A proline sits in a loop just past a short helix on our target, a bacterial 4Fe-4S dicluster domain-containing protein. The starting nanobody gathers its CDR2 around that ring, while its CDR3 reaches toward a neighbouring patch of charged side chains. Every structure and effect I describe comes from a computer model, so take them as plausible predictions that no experiment has checked.

Here is the target: MSDHYLFQNEKSCIGCQSCEVQCKTNKSLPQGPKPCQVITIGPRFIGNLPRASYIFISCHHCDIPWCVTACPTGAMRKRPEDGIVFIREEDCVGCKTCITACPWGAPQWNPESGKVVKCDYCMDRIDQGLKPACVTICTTQCLNFVPADQIPQVKRELYARFVAESETN

And here is the starting nanobody: QVQLVETGGGLVQPGGSLKLSCAASGSTSDIDVMGWYRQAPGKQRELVATMNYKGSTYSEDSVKGRFTISRDNAKNTVYLQMNSLKPEDTAVYYCNARLYTDTRDKYWGQGTQVTVSS

Numbering runs sequentially along each chain, with no antibody scheme, which makes our proline the target's Pro72. Each mutant is built on the baseline, the best design so far, and compared with it. The swaps are always in the binder.

We begin with Asn52 to Leu and Ser56 to Trp in CDR2, plus Arg104 to Gln in CDR3. This mutant is predicted to weaken binding sharply, and the model cannot place it reliably. In the baseline, Asn52 hydrogen-bonds to the target backbone at Thr69 and Cys71, and Ser56 does so at Ala70, while Arg104 only grazes the target. Leucine cannot make such bonds and tryptophan is far larger than serine, so I suspect the CDR2 swaps.

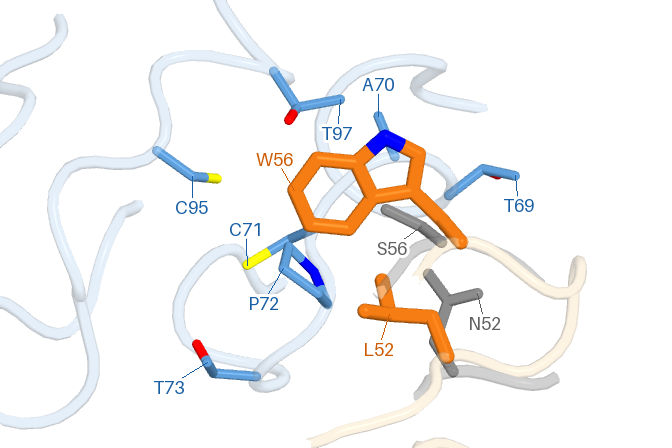
Asn52 to Leu and Ser56 to Trp are laid onto the baseline pose near target Thr69 to Thr73, with old side chains gray, new ones orange and target residues blue. Here and below, any dashes link polar atoms that lie close in one sampled model; the text counts only contacts that most of the models share.

Ser56 to Lys, with Arg98 to Ser and Thr103 to Val in CDR3, scores below the baseline. Lys56 still rests on the target's Pro72 but loses the bond to Ala70. Arg98 has a salt bridge to target Asp91 and a hydrogen bond to the Thr73 backbone, and the short serine keeps neither. Val103 gives up threonine's contacts with target Arg77 and Arg88. Any of these losses could contribute.

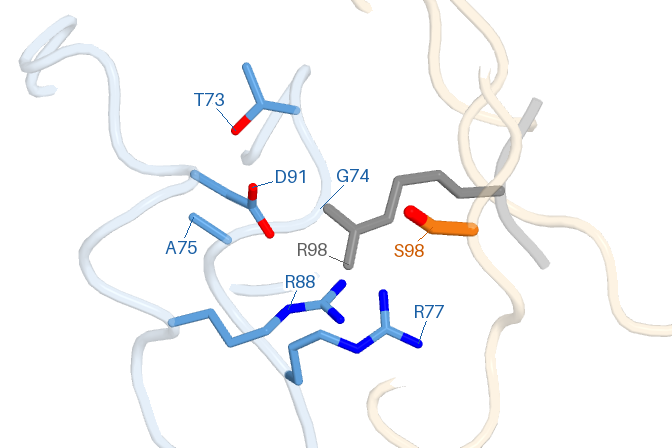
Arg98 to Ser is shown with target Thr73, Arg77, Arg88 and Asp91.

Asn52 to Phe, paired with Asp102 to Gln in CDR3, is predicted to be very damaging. No dependable pose emerges. Asp102 hardly reaches the target, so the likelier cause is trading a small hydrogen-bonding amide for a bulky ring beside the target's backbone.

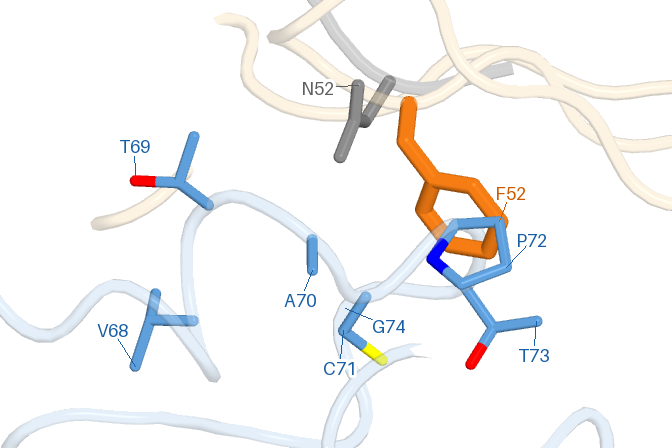
Asn52 to Phe is laid onto the baseline pose beside target Val68 to Gly74.

Two CDR3 swaps, Thr103 to Glu and Lys106 to His, are predicted to be tolerated, with no real change. Glu103 merely brushes the target's Arg88, and His106 loses lysine's salt bridge to Asp91. Those baseline contacts seem dispensable, but with nothing gained we keep the baseline.

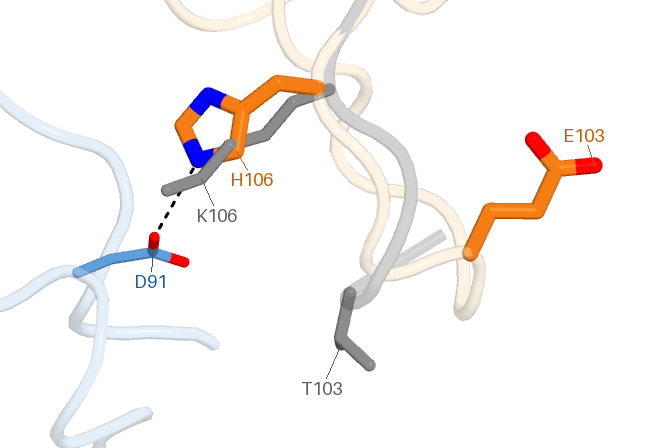
Thr103 to Glu and Lys106 to His are shown with target Asp91, the old binder laid onto the new pose.

With Thr50 to Lys, Ser56 to Arg and Thr103 to Ser, the nanobody is predicted to bind much more weakly. Its position on the target becomes uncertain. Thr50, in CDR2, hydrogen-bonds to the backbone of target Pro72, and Ser56 lies against the same proline. Long, charged side chains may fit poorly where these small hydroxyls sit.

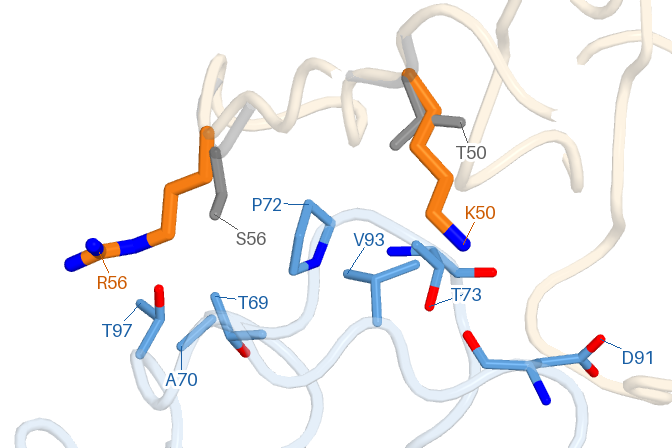
Ser56 to Arg and Thr50 to Lys are laid onto the baseline pose around target Ala70, Pro72 and Thr73.

Ser56 to Ala, Thr57 to Ile and Tyr58 to Met, all in CDR2, together score far below the baseline. The model finds no convincing complex. Thr57 is marginal to the interface, but alanine lacks serine's hydroxyl, and flexible methionine replaces a flat ring that lies against target Pro72 and Val93. Aromatic rings stack well on proline, so that may be a costly loss.

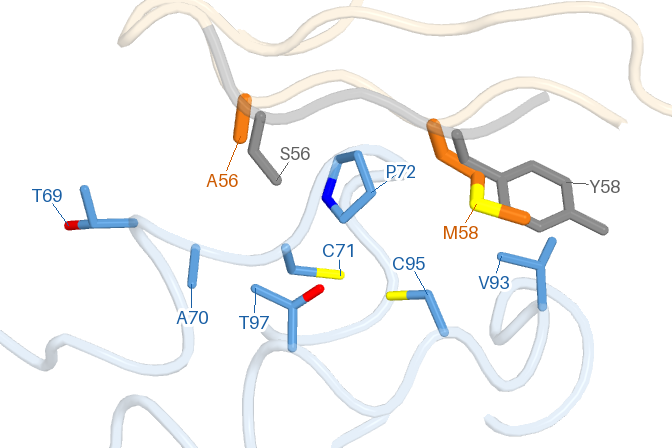
Tyr58 to Met and Ser56 to Ala are shown with target Ala70, Pro72 and Val93.

Now take Asn52 to Arg, Ser56 to Thr and Tyr58 to Leu, which are predicted to weaken binding greatly. Again there is no trustworthy pose. Threonine keeps a hydroxyl, but the amide that bonds to the target backbone and the ring on its proline are both gone, and we cannot divide the blame.

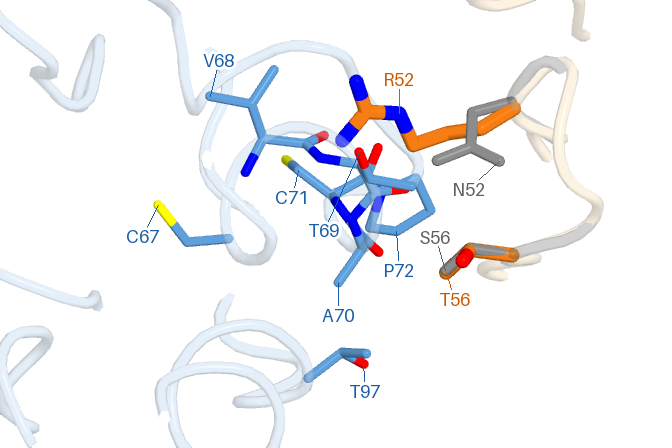
Asn52 to Arg and Ser56 to Thr are laid onto the baseline pose near target Thr69 to Pro72.

Lys54 to Tyr with Thr57 to Ser, both in CDR2, is predicted to be advantageous. Tyr54 leans on Thr69 in the target's helix, just as lysine does, and position 57 still only skims Pro72. A ring may cover the threonine better than a flexible chain, though the unchanged contacts don't explain the gain. Both swaps enter the baseline.

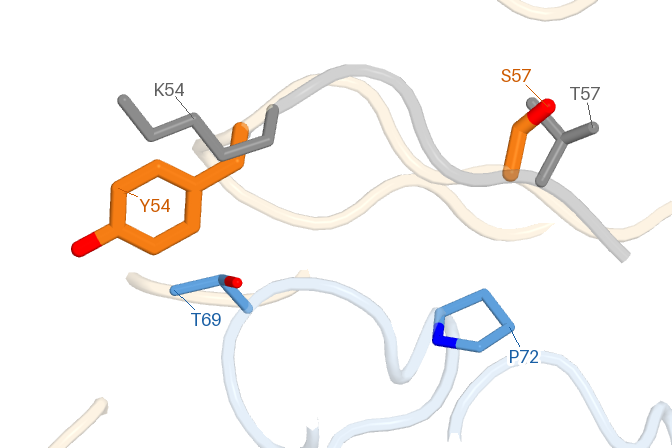
Lys54 to Tyr and Thr57 to Ser are shown with target Thr69 and Pro72.

For Tyr58 to Asn and Lys106 to Pro, the prediction is much weaker binding, without a settled pose. Lys106 has no stable target contact in this baseline, which points toward losing the ring over target Pro72 and Val93. Proline could also distort the base of CDR3.

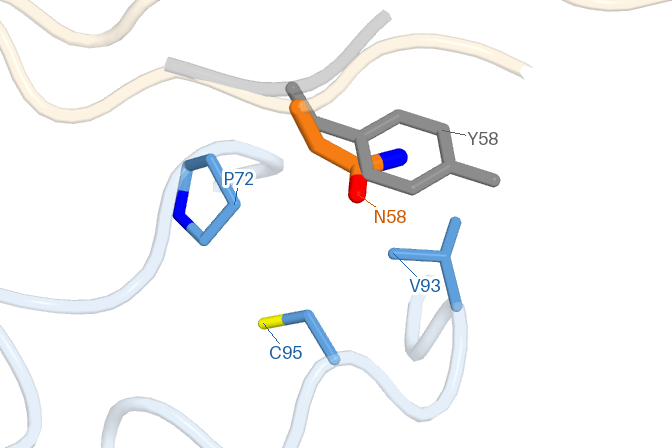
Tyr58 to Asn is shown with target Pro72, Val93 and Cys95.

Val33 to Ala in CDR1, combined with Tyr58 to His and Arg98 to Pro, scores below the baseline. Ala33 still meets target Thr73, and His58, itself a ring, keeps tyrosine's contacts. Pro98 loses arginine's bonds to Thr73 and Asp91 and scarcely touches the target. Fresh contacts, from binder Asn52 to Pro72 and binder Thr101 to Pro80, apparently do not compensate.

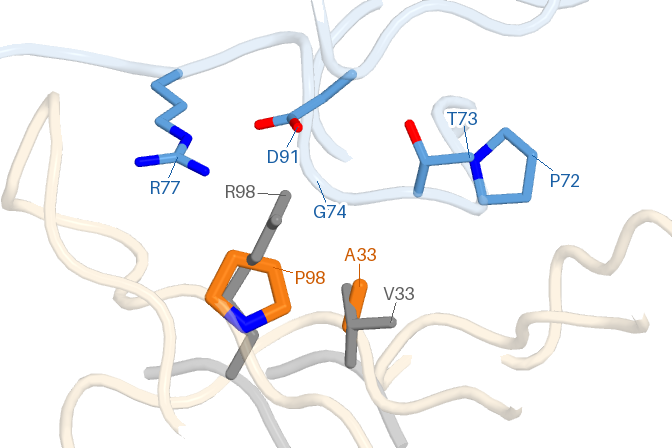
Arg98 to Pro and Val33 to Ala are shown with target Pro72, Thr73, Arg77 and Asp91.

Three CDR3 swaps, Arg98 to Leu, Asp102 to Arg and Arg104 to Ala, are predicted to strengthen binding. Leu98 also gives up arginine's bonds, but unlike serine or proline it settles against target Gly74. Arg102 forms salt bridges with target Glu81 and Asp127, despite the like charge of Arg79 nearby. Ala104 tucks against target Arg77 and Arg88, and the backbone of binder Thr101 now bonds to Arg77. The loop plausibly benefits from moving positive charge away from those two arginines and toward acidic partners. We carry all three forward, without knowing their separate worth.

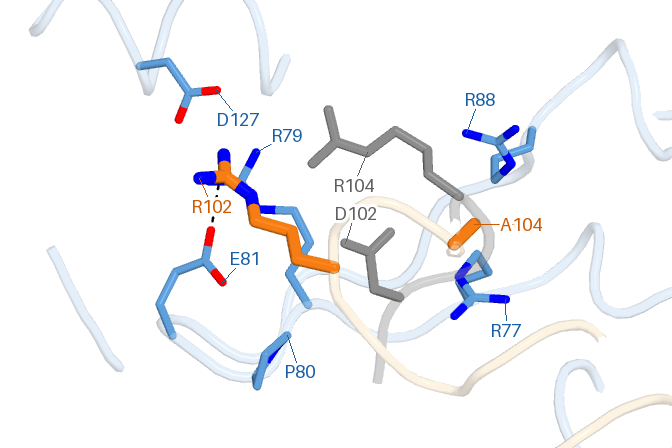
Asp102 to Arg and Arg104 to Ala are shown with target Arg77, Arg79, Glu81, Arg88 and Asp127.

Tyr58 to Arg, alongside Leu99 to Phe and Thr101 to Arg in CDR3, is predicted to be highly damaging. The model cannot dock it with any certainty. Tyr58 by now covers target Cys95 as well as Pro72 and Val93, a nonpolar patch ill suited to a charge. Residues 99 and 101 hold target Arg77 through their backbones, which new side chains might also disturb.

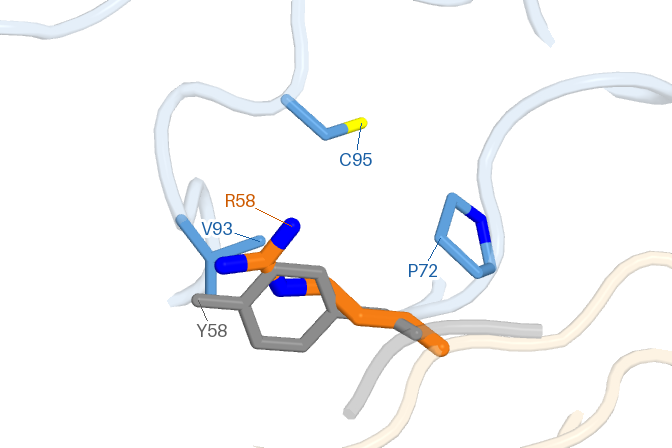
Tyr58 to Arg is shown with target Pro72, Val93 and Cys95.

Asn52 to Leu returns, now with Ser57 to Asn and, in CDR3, Tyr100 to Glu, and the mutant scores far below the baseline. It has no reliable pose. Tyr100 bonds to target Arg77 through its backbone and Ser57 is peripheral, so suspicion again falls on losing the hydrogen bonds of Asn52.

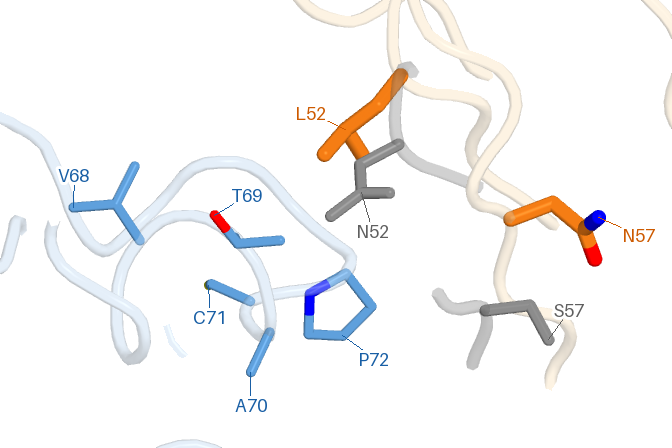
Asn52 to Leu and Ser57 to Asn are shown with target Val68 to Pro72.

With Ser56 to Phe, Leu99 to Met and Tyr100 to Arg, the nanobody is predicted to bind more tightly. Phe56 surrenders the hydrogen bond to target Ala70 but spreads across Thr69, Ala70 and Pro72, so nonpolar contact may repay that loss. The earlier tryptophan came with a swap at Asn52, so it tells us little about rings here. Met99 and Arg100 keep the backbone bonds to target Arg77, while binder Arg102 gains contact with Pro80 and loses its bridge to Asp127. All three swaps join the baseline.

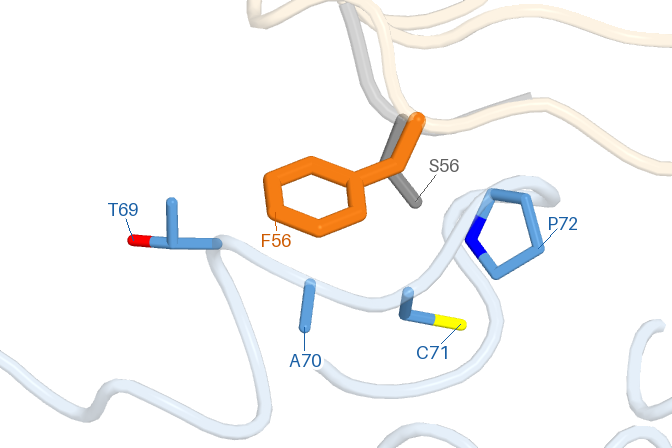
Ser56 to Phe is shown with target Thr69, Ala70, Cys71 and Pro72.

Met51 to Ala and Tyr58 to Phe, in CDR2, score level with the baseline. Position 51 stays at the fringe, and Phe58 covers the same target Pro72, Val93 and Cys95, suggesting that the ring matters more than its hydroxyl. A salt bridge appears between binder Asp32 and target Arg77 without net benefit, and the baseline stands.

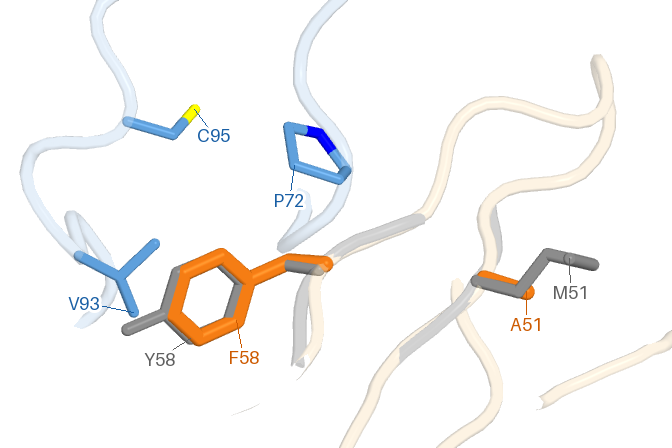
Tyr58 to Phe and Met51 to Ala are shown with target Pro72, Val93 and Cys95.

Phe56 to Gly, Arg102 to Tyr and Ala104 to Gly are predicted to weaken binding severely. Glycine at 56 leaves only a glancing touch on target Pro72. Tyr102 lies against target Arg79, Pro80 and Phe86 but forfeits the Glu81 salt bridge, and Gly104 exchanges alanine's packing for a backbone bond to Arg88. The new contacts seem a poor trade, and two glycines may also loosen the loops.

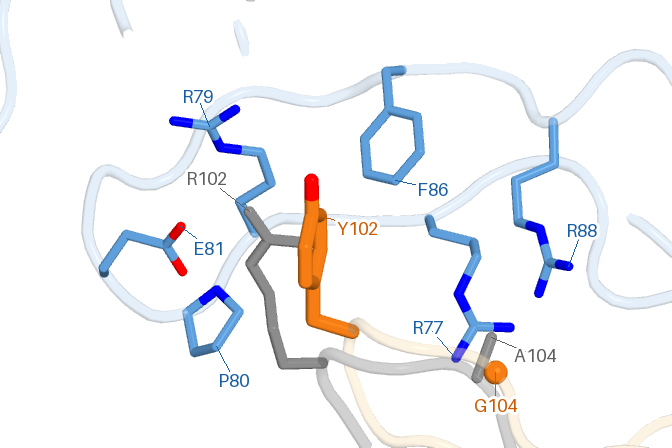
Arg102 to Tyr and Ala104 to Gly are shown with target Arg77, Arg79, Pro80, Glu81, Phe86 and Arg88.

The best design overall therefore carries Tyr54, Phe56, Ser57, Leu98, Met99, Arg100, Arg102 and Ala104. It is predicted to bind far more tightly than the start, and the model is confident of its interface.

Its sequence is: QVQLVETGGGLVQPGGSLKLSCAASGSTSDIDVMGWYRQAPGKQRELVATMNYYGFSYSEDSVKGRFTISRDNAKNTVYLQMNSLKPEDTAVYYCNALMRTRTADKYWGQGTQVTVSS

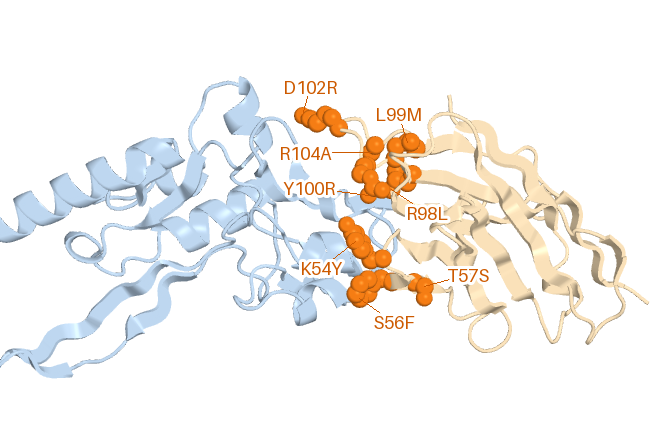
The final complex has the target pale blue, the binder pale orange and the side chains that differ from the start as orange spheres.

So what does this target want? Bearing in mind that the swaps always come in groups, the predictions favor a CDR2 that pairs small polar side chains with aromatic rings. Thr50 and Asn52 bond to the target backbone at and just before Pro72, while rings at 54, 56 and 58 cover Thr69, Ala70, Pro72, Val93 and Cys95. At 58, tyrosine and phenylalanine look equally suitable.

In CDR3, they favor leucine at 98 against the target's Gly74, a backbone at 99 to 101 that bonds to Arg77, a positive side chain at 102 for Glu81, and a small alanine at 104 beside Arg77 and Arg88. Salt bridges to Asp91 appear optional. They argue against replacing Asn52, putting a long charged residue at 50 or 56, losing the ring at 58, or shrinking 56 or 98 until it no longer rests on the target.